# Designing a minibinder against ribosomal protein bL12

A proline set in a strand, an unusual home for this residue, marks the binding site on the target, large ribosomal subunit protein bL12. Charged residues lie around it, while the rest of the site is a largely hydrophobic group of helices.

Target sequence: MAASKDEILESIANMSVMEVVELIEAMEEKFGVTAAAAVAAAPAAGGGGGDEGGAAEEQTEFDVILSSHGDNKVGVIKAVRGVTGLGLKEAKEVVEGCPAPIKEGASKEEADDIKAKLEEAGASVELK

Starting binder: PFHFAHGRPSRRERRMLRRMARANEREIASAFVEMMEAGEPSPAQVRRAIRLLEFHAEILLALQ

In silico complex, binder last:
């Protein structure tokens, strides 16, 4: 009866793109949330811009985007290997293919840490 | 969406995407466990789970 982490993991690993999209839609409907701000709808409703603004200003989850490797491609490749666990060749391909997402859904603390590590290596990083 | 030099991932880029997918699957599972343990998940927990699922869908699309 109880779903374990392993059962959840196996279910997600077997999902198709369409099943993932359906799950996202079901979660948005069930919990009354959306990942994207409803800017077009929110102004018309006059719904507490402070809450949505506050949530946006107090954003708790960030996407870490590698914008550029800068002058130290080798150092950035090493940093990406540490963050992602990729092999050398794969990390090189990611860095050369920027802009590329490194991590999505990171906390502010995680995102800042990853950004700092990549910037220390010489990369340009955006948090979105 | 992911960017690839030739519009499609190379064999090595596909390997990277698979590794990212496996890592992301673990994060999704952890997020769902947190929500189940909370009983009534917070909006932040739900948004995090949805963003992780959206990222997962992007990875799967890139692998098609």
């Amino acid at each position: 009866m109880a779903a374990s982490k392993d059962e959840i993991l196996e279910s997600i690993a077997n999902m198709s793109v369409m099943e993932v999209v359906e799950l996202i839609e079901a979660m948005e409907e069930k919990f009354g949330v959306t990942a994207a701000a409803a800017v077009a709808a929110a102004p018309a409703a006059g719904g507490g811009g402070g809450d949505e603004g506050g949530a946006a200003e107090e954003q708790t989850e960030f996407d870490v985007i590698l914008s550029s490797h800068g002058d130290n491609k080798v150092g950035v490749i090493k940093a990406v290997r540490g963050v992602t666990g990729l092999g050398l060749k794969e990390a090189k391909e990611v860095v050369e293919g920027c802009p590329a997402p490194i991590k999505e859904g990171a906390s502010k603390e995680e995102a800042d840490d990853i950004k700092a590590k990549l910037e220390e290596a010489g990369a340009s990083v955006e948090l979105k | 969406p992911f960017h690839f030099a030739h519009g499609r991932p190379s064999r090595r880029e596909r390997r990277m995407l698979r590794r990212m997918a496996r890592a992301n699957e673990r994060e999704i599972a952890s997020a769902f466990v947190e929500m189940m343990e909370a009983g009534e998940p917070s909006p932040a927990q739900v948004r995090r789970a949805i963003r992780l699922l959206e990222f997962h869908a992007e990875i799967l699309l890139a692998l098609q």

The 64-residue binder has an N-terminal loop, which reaches that proline (target Pro101), and two helices. All structures and outcomes here come from computational prediction and assessment of the interface, not from measurement. Each design mutates the template, meaning the best binder so far.

## Design 1: Glu27 to Arg

Binder Glu27, in helix 1, forms a salt bridge with target Lys103 but lies near the like-charged Glu110. When arginine is modeled here, the complex is stabilized, and this design becomes the template.

The binder shifts, and Arg27 rests against target Gln59 and hydrogen bonds to the Glu61 backbone. Binder Phe2, Arg12 and Met16 gain contacts with target Ile65, Leu86 and Ile102, respectively. A positive charge probably suits this acidic neighborhood.

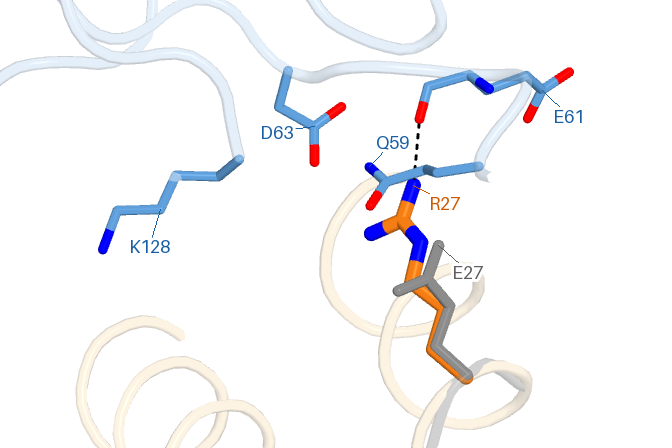
Glu27 to Arg near target Gln59, Glu61, Asp63 and Lys128, with the old binder laid onto the new pose (old side chain gray, new orange, target blue). The close-ups each come from a single predicted structure, whose polar contacts are dashed; some don't hold up in repeat predictions, and the text doesn't count them.

## Design 2: Glu25 to Met and Leu61 to Met

Binder Glu25, in helix 1, lies against target Ile12 and Ala13, and Leu61, in helix 2, touches target Val17. With both mutations, predicted binding is far down on the template.

The variant has no reliable pose, so its contacts cannot be read, and this design cannot separate the two mutations.

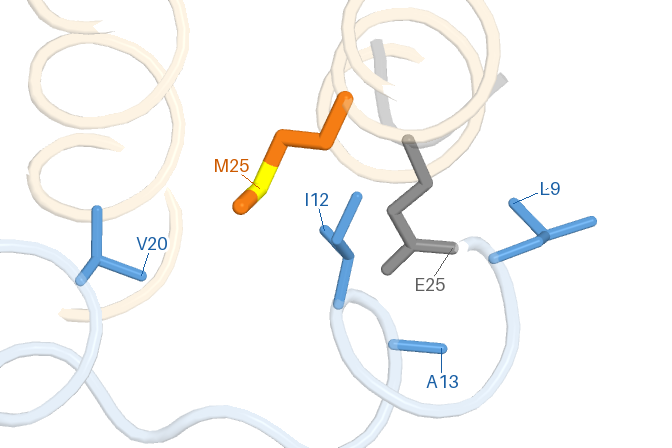
Glu25 to Met, overlaid on the template's pose, with target Leu9, Ile12, Ala13 and Val20.

## Design 3: Met16 to Leu and Ala57 to Ile

Binder Met16, in helix 1, spans target Pro101 through Glu104, while Ala57, in helix 2, grazes target Val17 and Val20. The computed interaction is essentially unaffected, and the template stays.

Leu16 keeps only target Pro101 and Lys103, whereas Ile57 settles against target Val20 and Val21. The loss and gain may cancel.

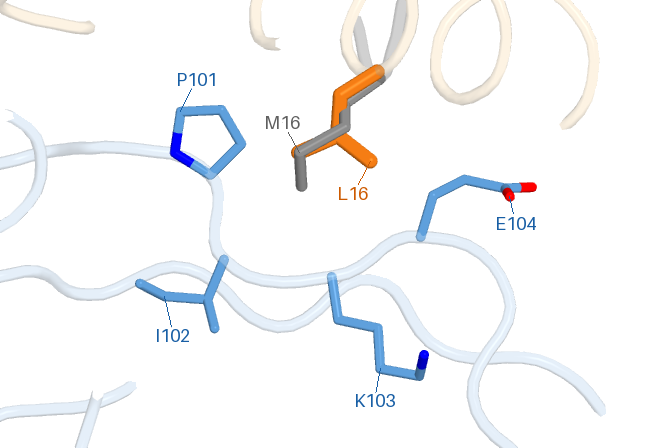
Met16 to Leu, with target Pro101, Ile102, Lys103 and Glu104.

## Design 4: Met36 to Gln

The mutation replaces binder Met36, which touches target Ile8 from helix 1. What follows for predicted binding is no net effect, so the template stands.

Gln36 instead meets target Ala2 and hydrogen bonds to the Ala3 backbone, apparently an even trade for the hydrophobic contact.

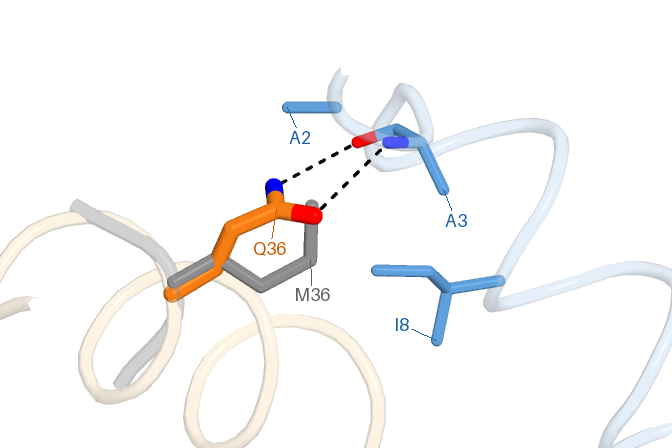
Met36 to Gln, with target Ala2, Ala3 and Ile8.

## Design 5: His3 to Glu

His3, in the binder's opening loop, rests on target Pro99, and their backbones share a hydrogen bond. The variant's expected affinity is maintained, and the template is unchanged.

Glu3 preserves both interactions, plausibly because a backbone bond asks little of the side chain.

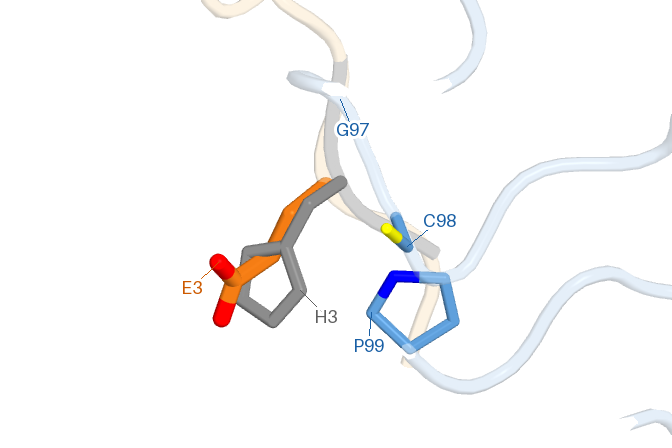
His3 to Glu, with target Gly97, Cys98 and Pro99.

## Design 6: Leu17 to Ala and Ala29 to Lys

In binder helix 1, Leu17 brushes target Pro101, and Ala29 nestles among target Lys5, Ile8 and Leu9. When the pair is modeled, the complex is strongly destabilized, and both mutations are dropped.

Ala17 has no stable contact, and Lys29 loses target Ile8. The binder shifts, breaking its backbone bond to target Pro99. A long cation may fit poorly beside target Lys5, though removing Leu17 could also matter.

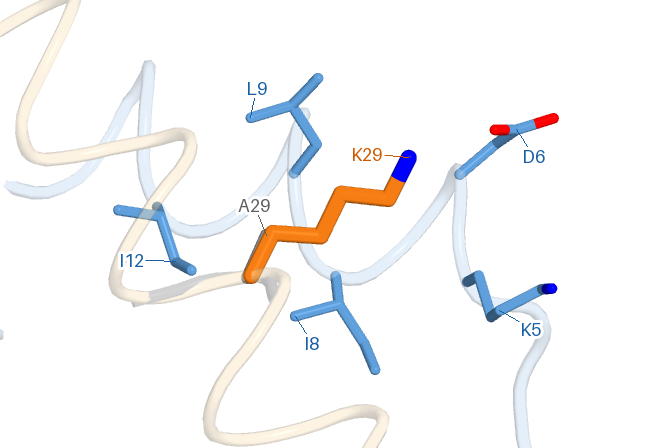
Ala29 to Lys, with the old binder laid onto the new pose and target Lys5, Asp6, Ile8, Leu9 and Ile12.

## Design 7: Glu25 to Phe

An aromatic ring replaces binder Glu25, which contacts target Ile12 and Ala13. Predicted binding falls far below that of the template, which is kept.

No dependable pose emerges. The ring may be too bulky, or the glutamate itself may be needed.

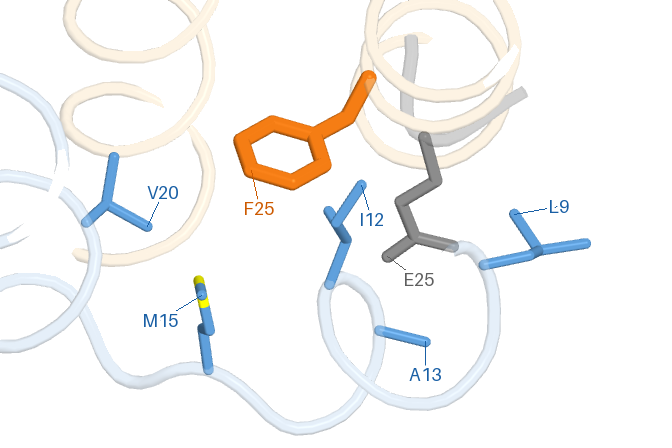
Glu25 to Phe, overlaid on the template's pose, with target Leu9, Ile12, Ala13, Met15 and Val20.

## Design 8: Met20 to Leu

Binder Met20, in helix 1, lies across target Asp63, Pro101 and Glu104. The modeled interaction suffers, and methionine stays.

Leu20 only skims target Pro101, while binder Phe2 loses target Ile65 and binder Met16 loses target Glu104. Branched leucine probably lacks the reach and flexibility to cover these strands.

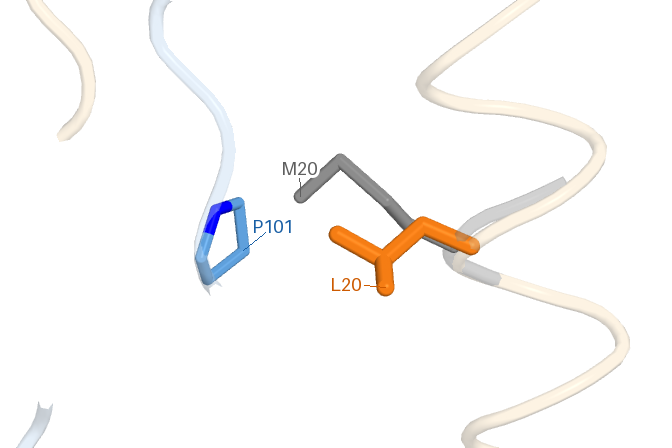
Met20 to Leu beside target Pro101, with the old binder laid onto the new pose.

## Design 9: His3 to Asp and Phe55 to Ile

The binder changes at His3, the backbone partner of target Pro99, and at Phe55, which touches target Lys128 from helix 2. The predicted result is impaired binding, and neither mutation is kept.

Neither new residue holds a contact, the pose moves, and binder Phe2 leaves target Ile65 and Pro101. The loosened loop, the missing ring or both could be responsible.

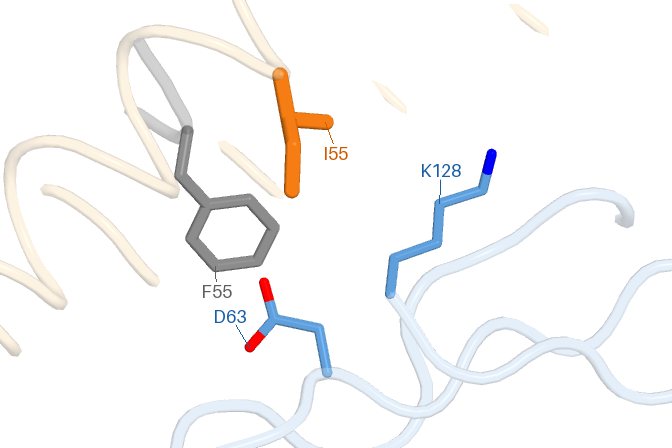
Phe55 to Ile, with target Asp63 and Lys128.

## Design 10: Glu25 to Ile

Binder Glu25, beside target Ile12 and Ala13, becomes a branched hydrophobic residue. Expected affinity decreases sharply, and the template stays.

Again the binder cannot be placed with confidence. Isoleucine is smaller than phenylalanine, so bulk alone seems an unlikely cause. Glutamate's charge or polarity may matter, though its nonpolar contacts do not explain why.

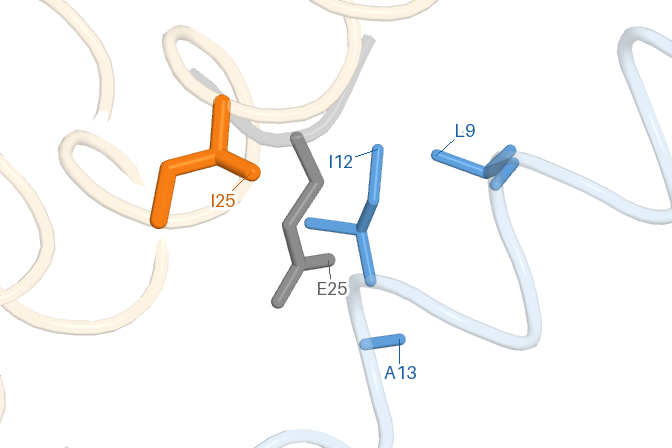
Glu25 to Ile, overlaid on the template's pose, with target Leu9, Ile12 and Ala13.

## Design 11: Arg27 to Lys

Binder Arg27 contacts target Gln59 and the Glu61 backbone. When lysine is modeled, the complex is about as stable as before, and arginine stays.

Lys27 still touches target Gln59 but hydrogen bonds to the Lys128 backbone, and binder Arg26 gains a salt bridge with target Glu61. Positive charge seems more important than the exact partner.

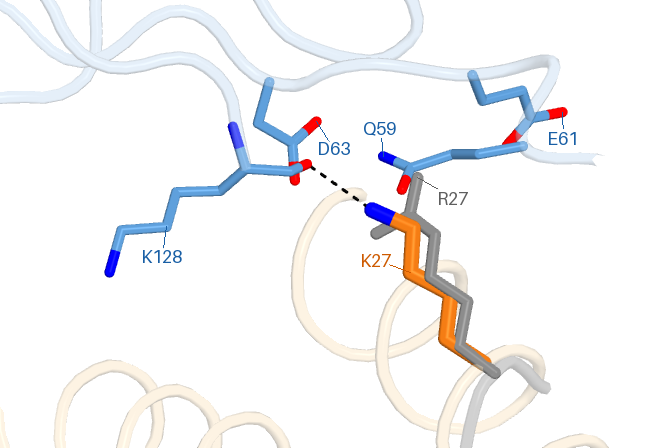
Arg27 to Lys, with target Gln59, Glu61, Asp63 and Lys128.

## Design 12: Met36 to Gln and His56 to Gln

Binder Met36 touches target Ile8, and His56, in helix 2, just reaches target Ile12 and Val20. With two glutamines, predicted binding is up, and both enter the template.

Gln36 again meets target Ala2 and the Ala3 backbone, while Gln56 sits against target Val20. Since Gln36 alone is neutral in design 4, the gain likely comes from the closer fit of Gln56 or from the combination.

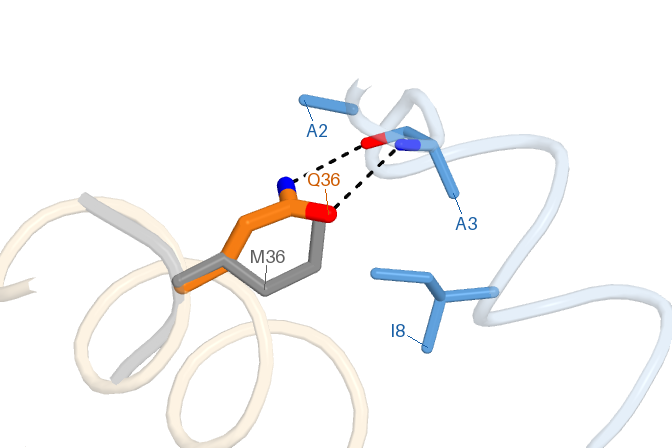
Met36 to Gln, with target Ala2, Ala3 and Ile8.

## Design 13: Arg27 to Glu

Binder Arg27, still against target Gln59 and Glu61, reverts to the starting residue. The computed interaction suffers, so arginine is retained.

Glu27 recovers its salt bridge with target Lys103, but the pose shifts and the binder's loop loses target Ile65, Ala100 and the bond to Pro99. As design 1 suggests, the charge here appears to steer the whole binder.

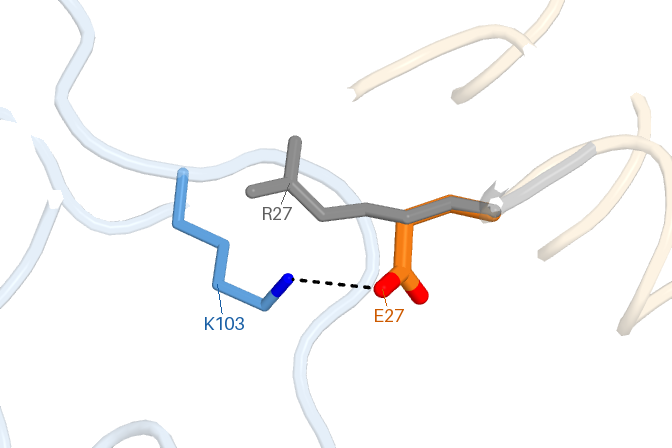
Arg27 to Glu beside target Lys103, with the old binder laid onto the new pose.

## Design 14: Phe2 to Ile and Glu25 to Arg

The binder changes at loop residue Phe2, which covers target Ile65, Ala100 and Pro101, and at Glu25, next to target Ile12 and Ala13. A large impairment of predicted binding follows, and both mutations are discarded.

Arg25 keeps the glutamate's neighbors, but Ile2 finds no lasting contact, and the shifted binder loses its bond to target Pro99. Either the lost ring or the reversed charge could explain this.

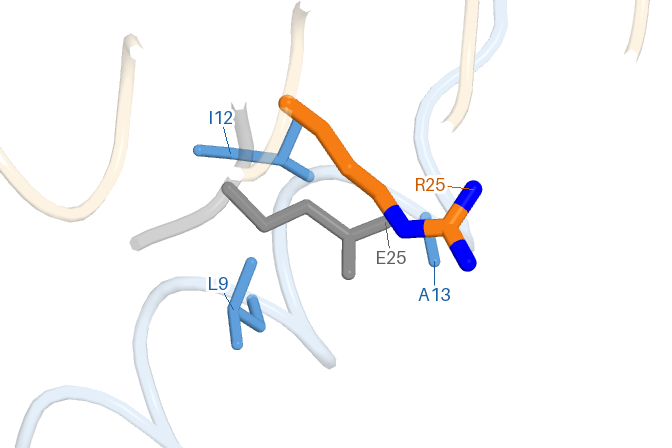
Glu25 to Arg, with target Leu9, Ile12 and Ala13.

## Design 15: Gln36 to Phe

Binder Gln36 engages target Ala2 and the Ala3 backbone. The variant's predicted affinity holds level, and glutamine stays.

Phe36 turns to target Ile8, and binder Met35 picks up target Phe31. Hydrophobic packing and hydrogen bonding seem interchangeable here.

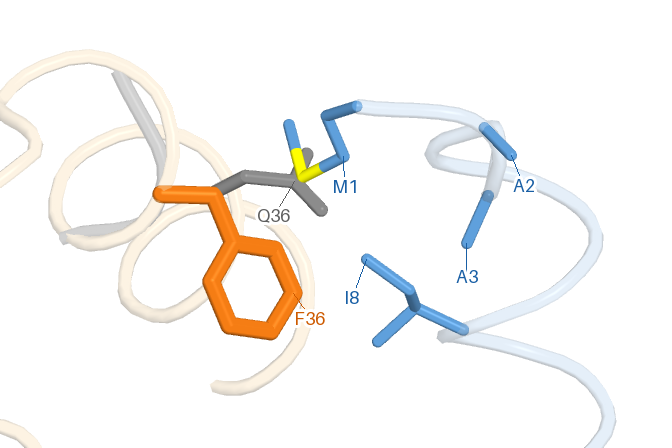
Gln36 to Phe, with target Met1, Ala2, Ala3 and Ile8.

## Design 16: Val33 to Gln

Binder Val33, in helix 1, leans on target Lys5. When glutamine is modeled, the complex is practically unaffected, and the template stands.

Gln33 makes the same contact, which apparently does not require a hydrophobic side chain.

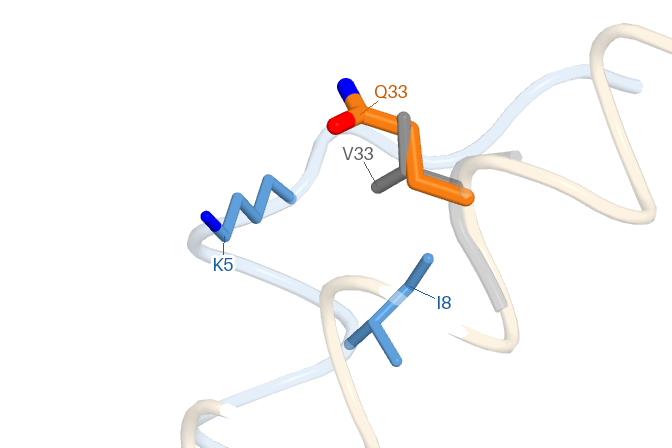
Val33 to Gln, with target Lys5 and Ile8.

## Design 17: Phe55 to Tyr

Binder Phe55 lies against target Ile65 and Lys128 in this template. With tyrosine, predicted binding is up by a wide margin, and this design becomes the template.

Tyr55 keeps target Lys128 and exchanges the Ile65 contact for a hydrogen bond to Asp63. Binder His3 also regains its packing against target Pro99. The added hydroxyl, a good donor for a carboxylate, is the likely source of the gain.

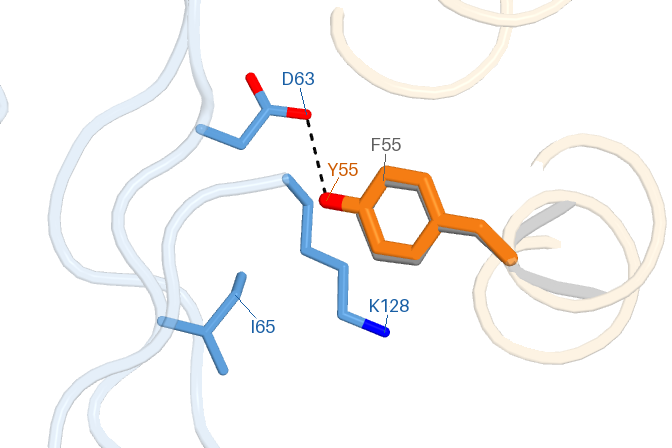
Phe55 to Tyr, with target Asp63, Ile65 and Lys128.

## Design 18: Pro41 to Thr and Ala57 to Val

Pro41, between the binder's helices, touches target Phe31, and binder Ala57 lightly contacts target Val17, Val20 and Val21. The modeled interaction is about the same, and neither mutation is adopted.

Thr41 keeps target Phe31, and Val57 fits against target Val20 and Val21. Helix 2 loses contacts with target Ala38 and Ile24 at binder Arg47 and Glu54, which may offset the added packing.

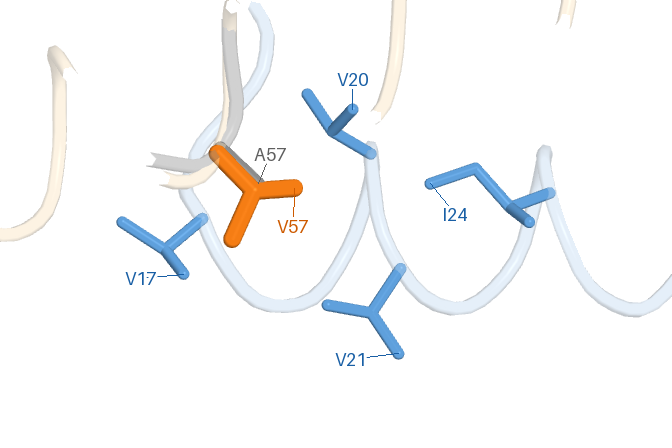
Ala57 to Val, with target Val17, Val20, Val21 and Ile24.

## Design 19: Gln36 to Phe and Arg51 to Ser

The binder changes at Gln36, beside target Ala2 and Ala3, and at Arg51 in helix 2, which has no consistent target partner. No net effect on predicted binding follows, and the template stays.

Phe36 again touches target Ile8, while Ser51 is also unengaged, suggesting that position 51 contributes little in this pose.

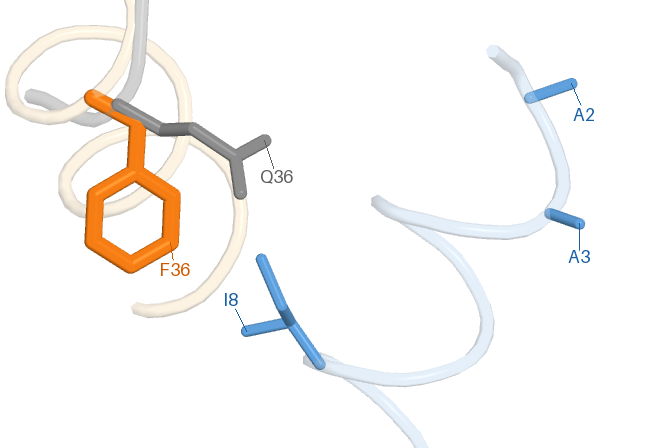
Gln36 to Phe, with target Ala2, Ala3 and Ile8.

## The best design

Design 17 is the best overall, with far better predicted binding than the start. It carries Glu27 to Arg, Met36 to Gln, Phe55 to Tyr and His56 to Gln.

Final binder: PFHFAHGRPSRRERRMLRRMARANERRIASAFVEMQEAGEPSPAQVRRAIRLLEYQAEILLALQ

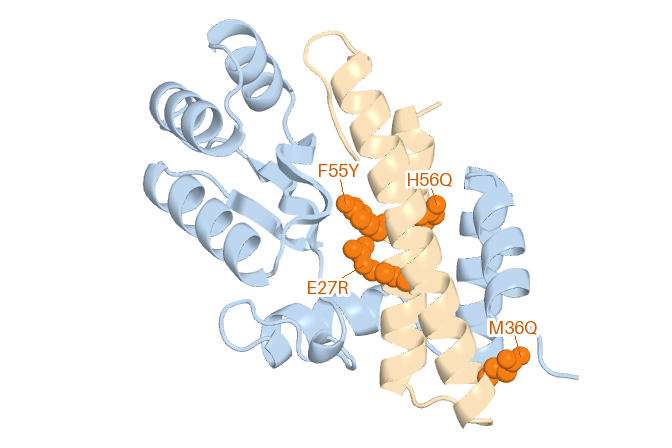
The final complex, with the target pale blue, the binder pale orange and side chains that differ from the start as orange spheres.

## What bL12 wants from a binder

The predictions favor a binder that covers both parts of the site. Binder Ile28, Phe32, Val46, Ile50 and Leu53 form a hydrophobic face against the target's helices, though none is tested by mutation. Around the target's strands, the models favor a positive charge at binder position 27, a flexible methionine at 20, and a tyrosine at 55 that hydrogen bonds to target Asp63. The better poses also keep binder Phe2 on target Ile65 and Pro101, with the loop backbone bonded to target Pro99. Glutamine at binder position 56 is favored, at least alongside Gln36.

Binder positions 16, 33, 36, 41, 51 and 57 tolerate the replacements tried, several only in pairs. The predictions argue against an acid at 27, leucine at 20 and, above all, a hydrophobic replacement for Glu25, despite its nonpolar neighbors. Paired mutations also suggest caution about removing the rings at binder positions 2 and 55 or putting lysine in place of the small Ala29.